Editing a minibinder against a NifU family protein

The starting design is a helical minibinder of 78 residues, modelled against a NifU family protein from Actinomycetes. Every structure and binding outcome here is computed rather than measured.

Target sequence: MSGQQIVLEELERALETIRPRLRGHAGDMTAEIAAPGVVAVTFEGACETCPAMAVTYAGLVRTELLAVAGVQTVKASQVHASGRSLNRIAKALGGRVVDVESPAPEAQRS

Starting design: SRRRRKLRRLLDRIFRRAREKGLTLAFGVSEEQVYRIFEDFAESGDPEDASLAHALVAALFGDPELASEEEFRDVLAD

This is the structural model for those sequences.
């Protein structure tokens, strides 16, 4: 009953939905499973400095990938907007927000 | 308020430009929702708002040239 494994077929299906909607970027993206439950996204081509990348990431790419069974975290090192800004975008577009703070590890246990 | 009225005028121009280019809104949002989203940005006073507003329009219509960041900065700095 541990349904935390990412299903590659569902990941690929999500990517097929996302790629045509990357208009305005003139580029592509790839995604890989970086760790259990973690998907890393790389934008390719003209997208690397495009101002729409953060919006497309937070509103489309991350939101769609988080809906894939087994995906708990989505990461994209190329997206430089703050986690707060990404969540504002996601919330505005009806997408998913993610935690921007996590509890500190052992030092904050009472 | 004056900032909200200026923003609404800018969005009206942007929507007109989009219609002339045959562009439609992505993400399943309506024009009314876009007005509401941008009004929330105008009320926040966040220094990133002009950049975010520009990026949002670019992504929603798939055209980064539909509006400039400077247009948003002019409206939101007021």
């Amino acid at each position: 009953m541990s349904g935390q494994q990412i299903v590659l077929e569902e990941l690929e299906r999500a990517l097929e939905t996302i790629r045509p909607r990357l208009r305005g970027h003139a580029g592509d993206m790839t995604a890989e499973i970086a760790a259990p439950g973690v998907v890393a996204v790389t934008f390719e081509g003209a997208c690397e400095t495009c101002p729409a990348m953060a919006v497309t990431y937070a509103g489309l790419v991350r939101t769609e990938l988080l809906a894939v069974a087994g995906v708990q975290t989505v990461k994209a090192s190329q997206v430089h907007a703050s986690g707060r800004s990404l969540n504002r975008i996601a919330k505005a577009l009806g997408g998913r927000v993610v935690d921007v703070e996590s509890p500190a590890p052992e030092a904050q246990r009472s | 308020s004056r900032r909200r009225r200026k923003l609404r005028r800018l969005l009206d121009r942007i929507f007109r430009r989009a219609r002339e280019k045959g562009l439609t809104l992505a993400f399943g949002v309506s024009e009314e929702q876009v007005y509401r989203i941008f009004e929330d940005f105008a009320e926040s006073g966040d220094p990133e708002d002009a950049s975010l507003a520009h990026a949002l329009v670019a992504a929603l219509f798939g055209d980064p040239e539909l509006a400039s960041e400077e247009e948003f900065r002019d409206v939101l700095a007021d």

The binder's third helix supplies much of the interface. Its A55, L56 and A59 lie on a nonpolar patch formed by target P51, A52, V55 and L93, while binder F27 reaches from a loop to target L60 and L93. Along a target helix, binder L52 rests against S85, R88 and I89, and binder I37 and F41 meet A92 and R88 respectively.

Polar contacts cluster at target R88, which forms a hydrogen bond with binder S44 and salt bridges with binder D46 and D49. Binder E48 hydrogen bonds to target S85.

The first variant changes F to I at position 41 and L to I at position 52. Basically, the pair pushes predicted binding upward. Where F41 leaned on target R88 from the second helix, I41 makes a backbone hydrogen bond to it. I52 keeps target S85 and I89 but releases R88. Binder A58 also gains contact with target A52, while binder L56 leaves target L93, suggesting that the binder settles a little differently. Both edits carry forward.

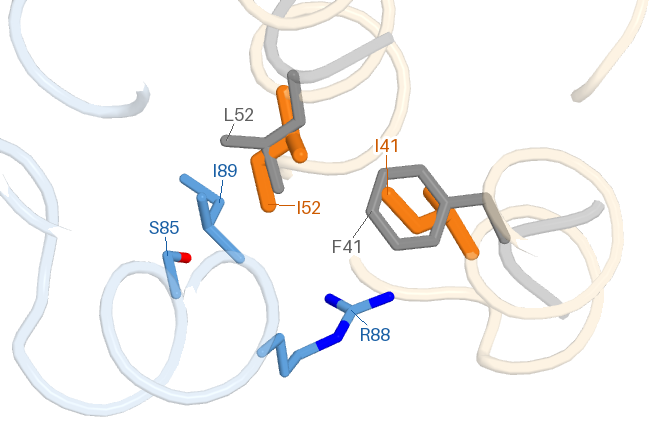
L to I at position 52 and F to I at position 41 beside target S85, R88 and I89, with old side chains gray, new ones orange and target residues blue. Only one of the repeated predictions is pictured each time, with dashes for its possible hydrogen bonds; only those that persist from model to model count as bonds in the text.

The variant with Q to R at position 33 and S to P at position 44 is expected to bind about as well as the best design so far. Q33 had no stable partner, whereas R33 hydrogen bonds to the backbone of target A92. Proline lacks serine's hydroxyl and only grazes target R88. The gain and loss may cancel, and the variant is set aside.

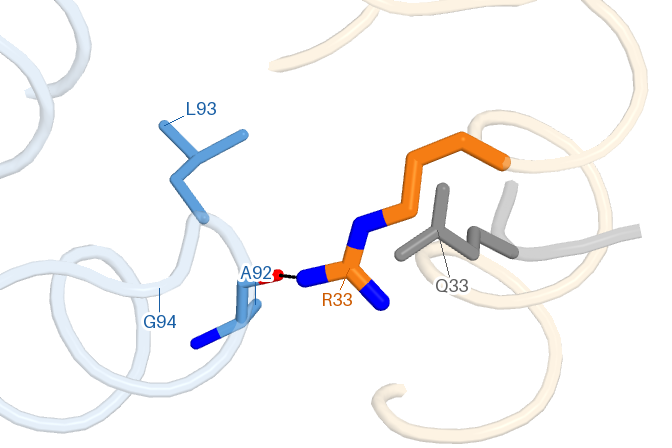
Q to R at position 33, near target A92, L93 and G94.

If the binder is edited from F to M at position 27 and A to V at position 59, it is predicted to bind much less strongly. F27 lay against target L60, and A59 against target A52 and V55. The variant cannot be placed reliably, so its contacts are unknown. Valine may crowd a space suited to alanine, or the aromatic ring may be missed.

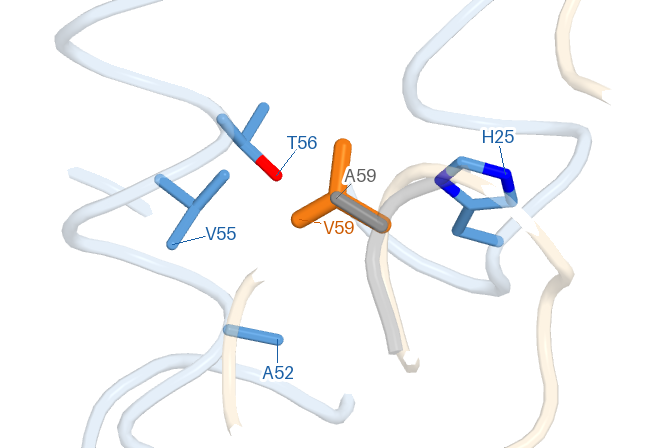
A to V at position 59, near target H25, A52, V55 and T56.

Next come I to V at position 37, S to K at position 44 and A to I at position 59, and the result is a far looser binder in the model. No dependable arrangement emerges. Plausibly, valine shortens the reach to target A92, lysine brings positive charge beside target R88, and isoleucine overfills the space at target A52 and V55. Any of these could be responsible.

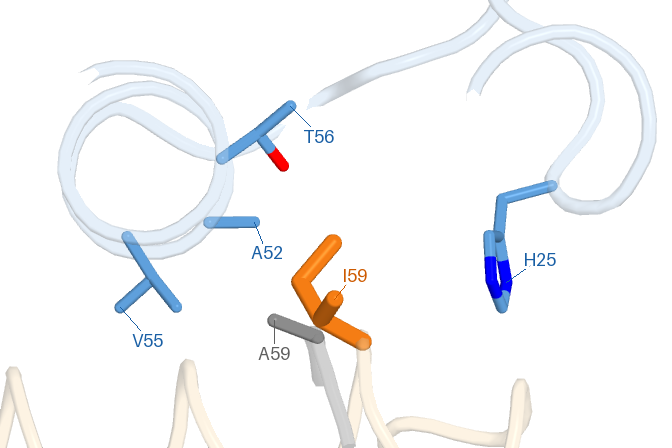
A to I at position 59, near target H25, A52, V55 and T56.

With A to G at position 55, L to W at position 60 and P to V at position 64, the binder is predicted to hold the target far less firmly. The old contacts were light: binder A55 and P64 brushed the area around target P51, and binder L60 brushed target L93. The new placement is uncertain. Glycine may loosen the third helix, tryptophan may be too bulky, and losing proline may relax the following loop.

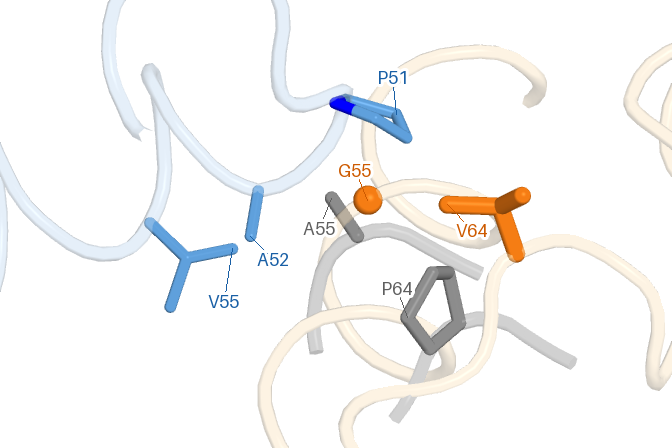
A to G at position 55 and P to V at position 64, near target P51, A52 and V55.

Changing D to A at position 49 and L to F at position 76 sends predicted binding sharply downward, leaving no trustworthy model of the complex. D49 formed a salt bridge with target R88, which alanine cannot do, while L76 in the fourth helix had no lasting target contact. The lost charge is the more direct explanation, though it is not tested alone.

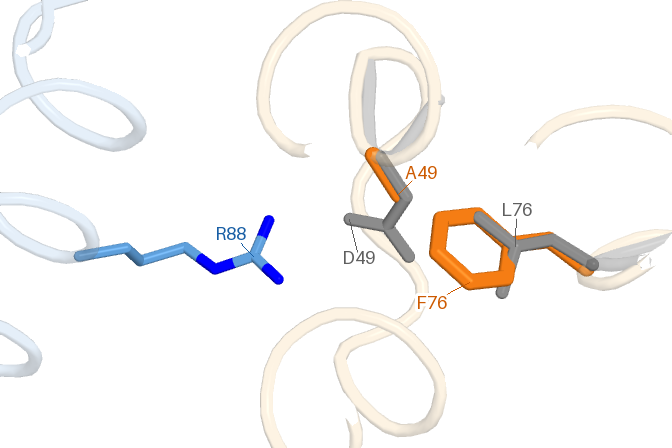
D to A at position 49 and L to F at position 76, with target R88 drawn and the variant overlaid on the earlier design's pose.

The variant with S to D at position 44 and A to M at position 58 is expected to show much weaker binding than the best design so far. S44 hydrogen bonded to target R88, and A58 nestled against target P51 and A52. Their replacements cannot be located with confidence. Aspartate could in principle suit an arginine, so suspicion leans toward the long methionine.

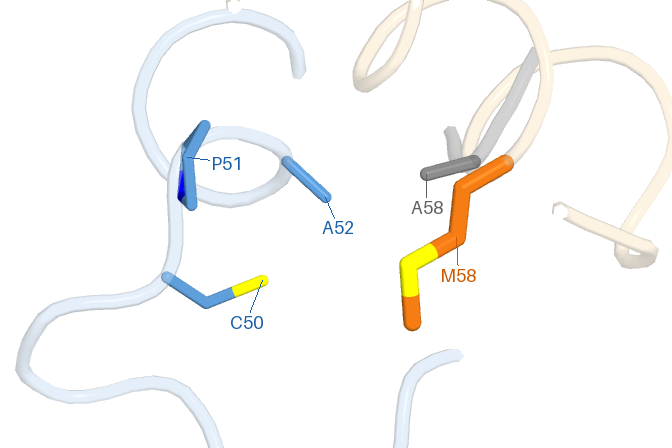
A to M at position 58, near target C50, P51 and A52.

If the binder takes E to R at position 20, Q to R at position 33 and A to L at position 42, it is predicted to bind more strongly. The long R33 side chain again reaches the backbone of target A92, this time with S44 intact, and binder D46 gains packing against target R88. Positions 20 and 42 have no regular target partner before or after, so any contribution from them is probably indirect. This becomes the best design so far.

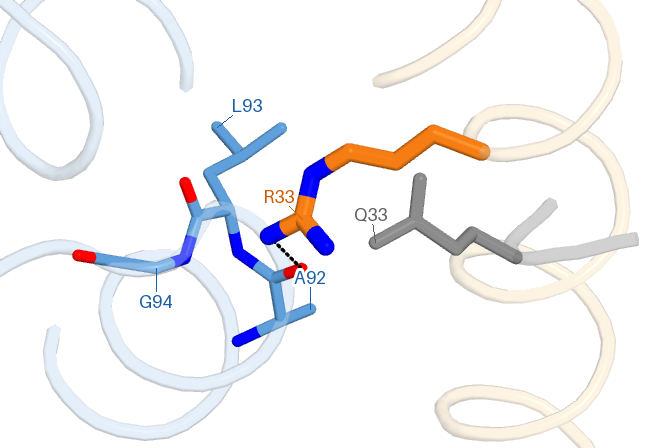
Q to R at position 33, beside target A92, L93 and G94.

Under evaluation now are E to D at position 43, A to M at position 53 and E to S at position 65, and the prediction is a looser binder. None of these positions consistently meets the target in either design, so the contacts do not explain the decline.

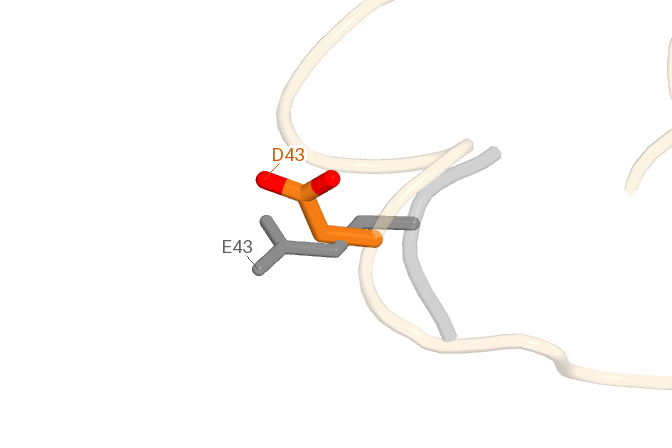
E to D at position 43, with the old binder overlaid on the new pose and no target residue close enough to draw.

With A to M at position 53 and G to P at position 62, the modelled binder holds the target less firmly. Position 53 remains off the interface. G62 skimmed target G24 and H25, whereas P62 skims only H25, and binder I41 loses its backbone hydrogen bond to target R88. Proline may restrict a loop that benefits from glycine's flexibility.

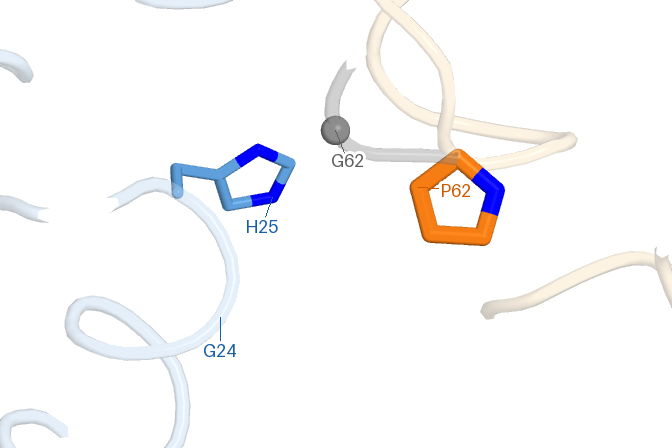
G to P at position 62, near target G24 and H25.

Pairing E to D at position 43 with G to P at position 62 pushes predicted binding steeply downward. Position 43 still has no partner. P62 now sits more fully against target H25, and binder E48 gains a hydrogen bond to the backbone of target S82, while binder D46 loses its packing on target R88. These mixed changes do not account for so large a drop.

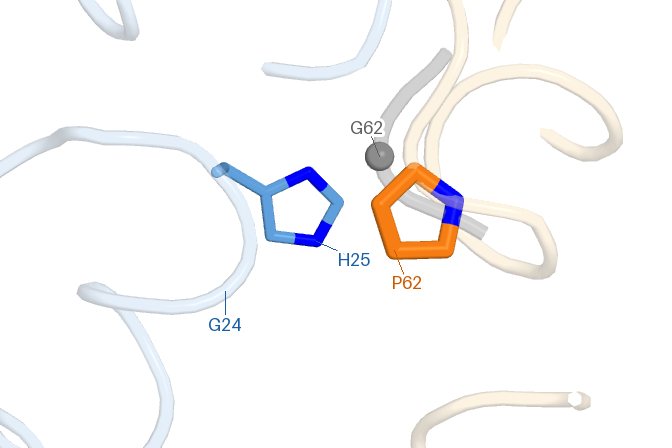
G to P at position 62 in this variant, beside target G24 and H25.

The variant with L to I at position 60 and V to I at position 75 is expected to show stronger binding than the best design so far. Binder I60 only grazes target L93, as leucine did, and position 75 stays off the interface. The gain appears at binder F27, which adds contacts with target V55 and L93. The edits may adjust internal packing so that the ring sits better on this nonpolar patch. Both are kept.

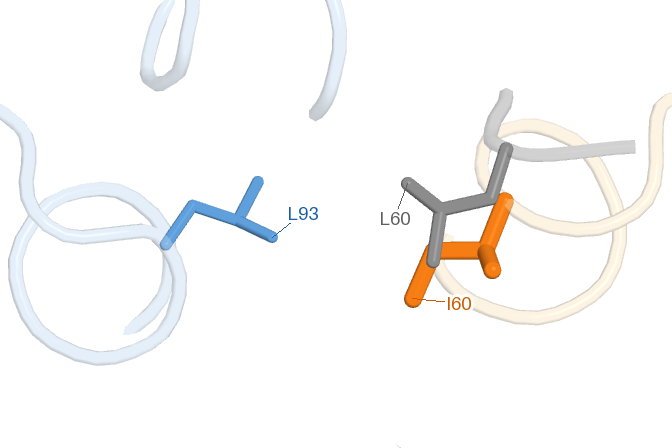
L to I at binder position 60, near target L93.

If the edits are A to V at position 26, S to H at position 44 and E to Q at position 48, the binder is predicted to bind far less strongly. V26 loses a faint contact with target R23, H44 gives up the hydrogen bond to target R88, and Q48 drops those to target S82 and S85. Glutamine is nearly glutamate's size, which suggests that the charged carboxylate is the better acceptor here.

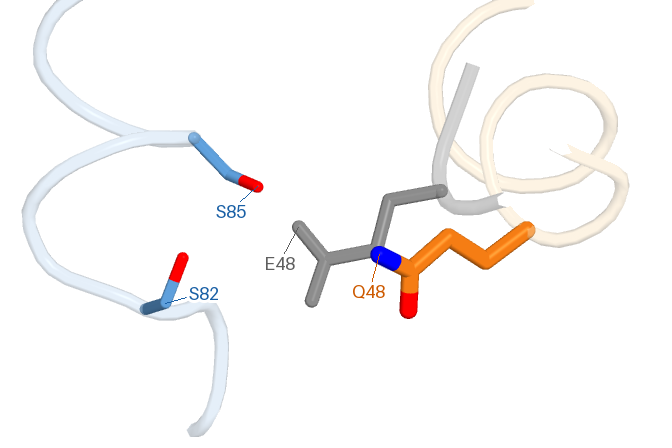
E to Q at position 48, near target S82 and S85.

The next edits are R to L at position 33, E to L at position 48 and A to L at position 58, and the computed result is a far looser binder with no reliable placement. A leucine side chain cannot replace the hydrogen bonds from R33 to target A92 or from E48 to target S82 and S85. At position 58 it may also crowd target P51 and A52.

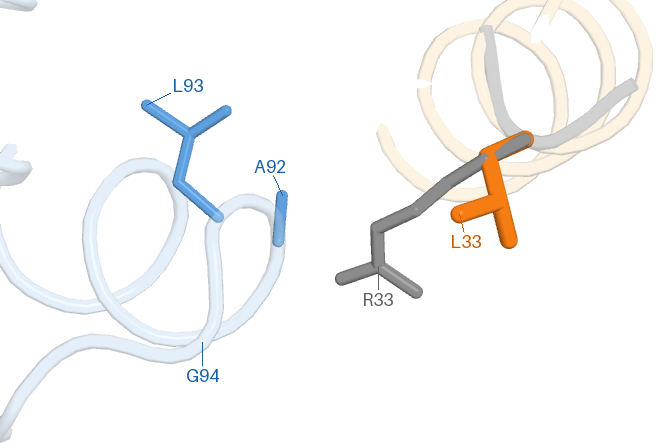
R to L at position 33 near target A92, L93 and G94, with the variant overlaid on the earlier design's pose.

With I to V at position 41 and A to L at position 58, the binder is expected to hold the target much less firmly. V41 keeps the backbone hydrogen bond to target R88 but loses the packing. L58 retains target A52 and loses P51, although binder L56 regains target L93. Every variant that enlarges A58 fares badly, which suggests limited room, though other edits always accompany it.

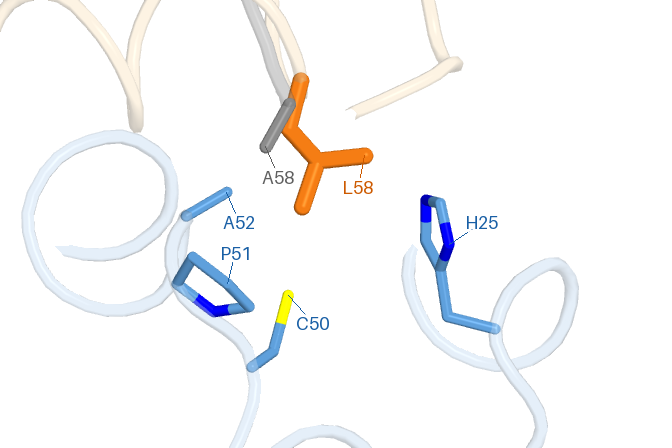
A to L at position 58, near target H25, C50, P51 and A52.

Together, T to P at position 24, I to N at position 41 and I to L at position 52 drive predicted binding far downward. P24 loses a slight contact with target R23, and L52 meets target S85 and I89 as isoleucine did. N41 hydrogen bonds to target R88 without packing against it. As with valine, the missing nonpolar support for the arginine may matter.

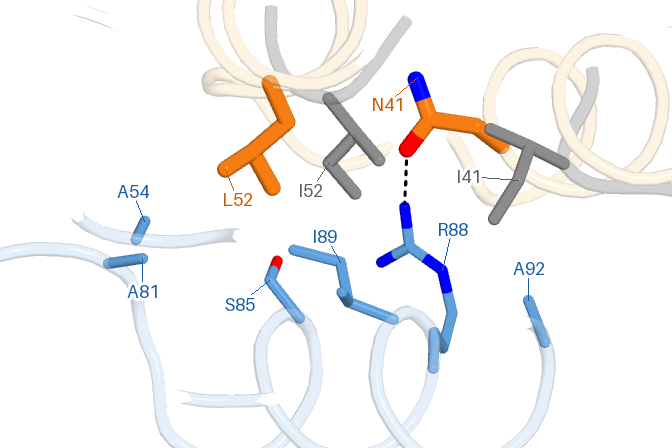
I to L at position 52 and I to N at position 41, near target residues including S85, R88, I89 and A92.

The variant with H to W at position 54 and A to I at position 59 is predicted to show far weaker binding than the best design so far. H54 lightly touched target P51, and A59 fitted against target A52 and V55. The new arrangement is too uncertain to read, but both edits add bulk, and crowding would fit the other variants that enlarge A59.

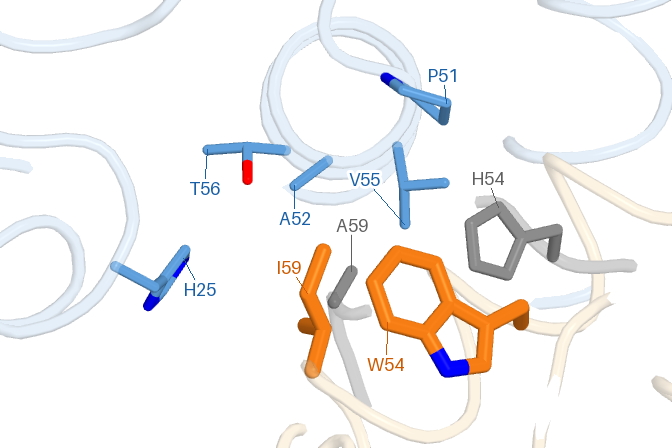
A to I at position 59 and H to W at position 54, near target H25, P51, A52, V55 and T56.

The best design overall combines F to I at position 41, L to I at positions 52 and 60, E to R at position 20, Q to R at position 33, A to L at position 42 and V to I at position 75. Its predicted binding is far better than the starting design's, and its interface is modelled with moderate confidence.

Final design: SRRRRKLRRLLDRIFRRARRKGLTLAFGVSEERVYRIFEDILESGDPEDASIAHALVAAIFGDPELASEEEFRDILAD

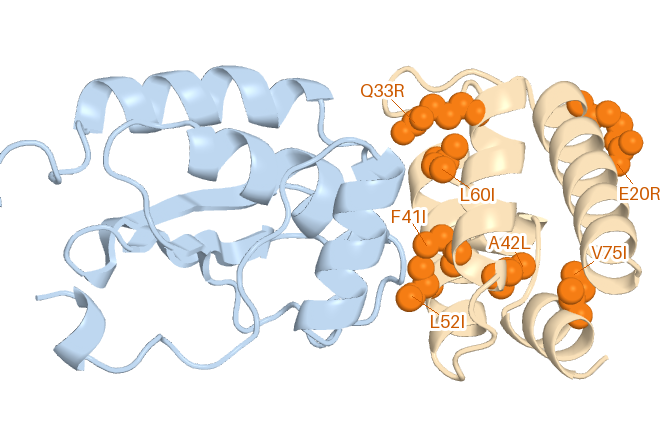
The whole final complex, with the target pale blue, the binder pale orange and side chains that differ from the start as orange spheres.

The predictions favor a binder that gives target R88 both polar and nonpolar company: a carboxylate at binder position 49, serine at 44 and isoleucine at 41. Along the same stretch, they favor binder E48 for target S82 and S85, binder I52 for target S85 and I89, and binder I37 and R33 for packing and hydrogen bonding at target A92.

On the nonpolar patch, they favor an aromatic ring at binder position 27, leucine at 56 and small alanines at 55, 58 and 59, close to target P51, A52 and V55. They disfavor variants with extra bulk at binder positions 58 or 59, proline at 62, or no acidic side chain at 48 or 49. Because the edits always come in groups, each of these single-position preferences remains an inference.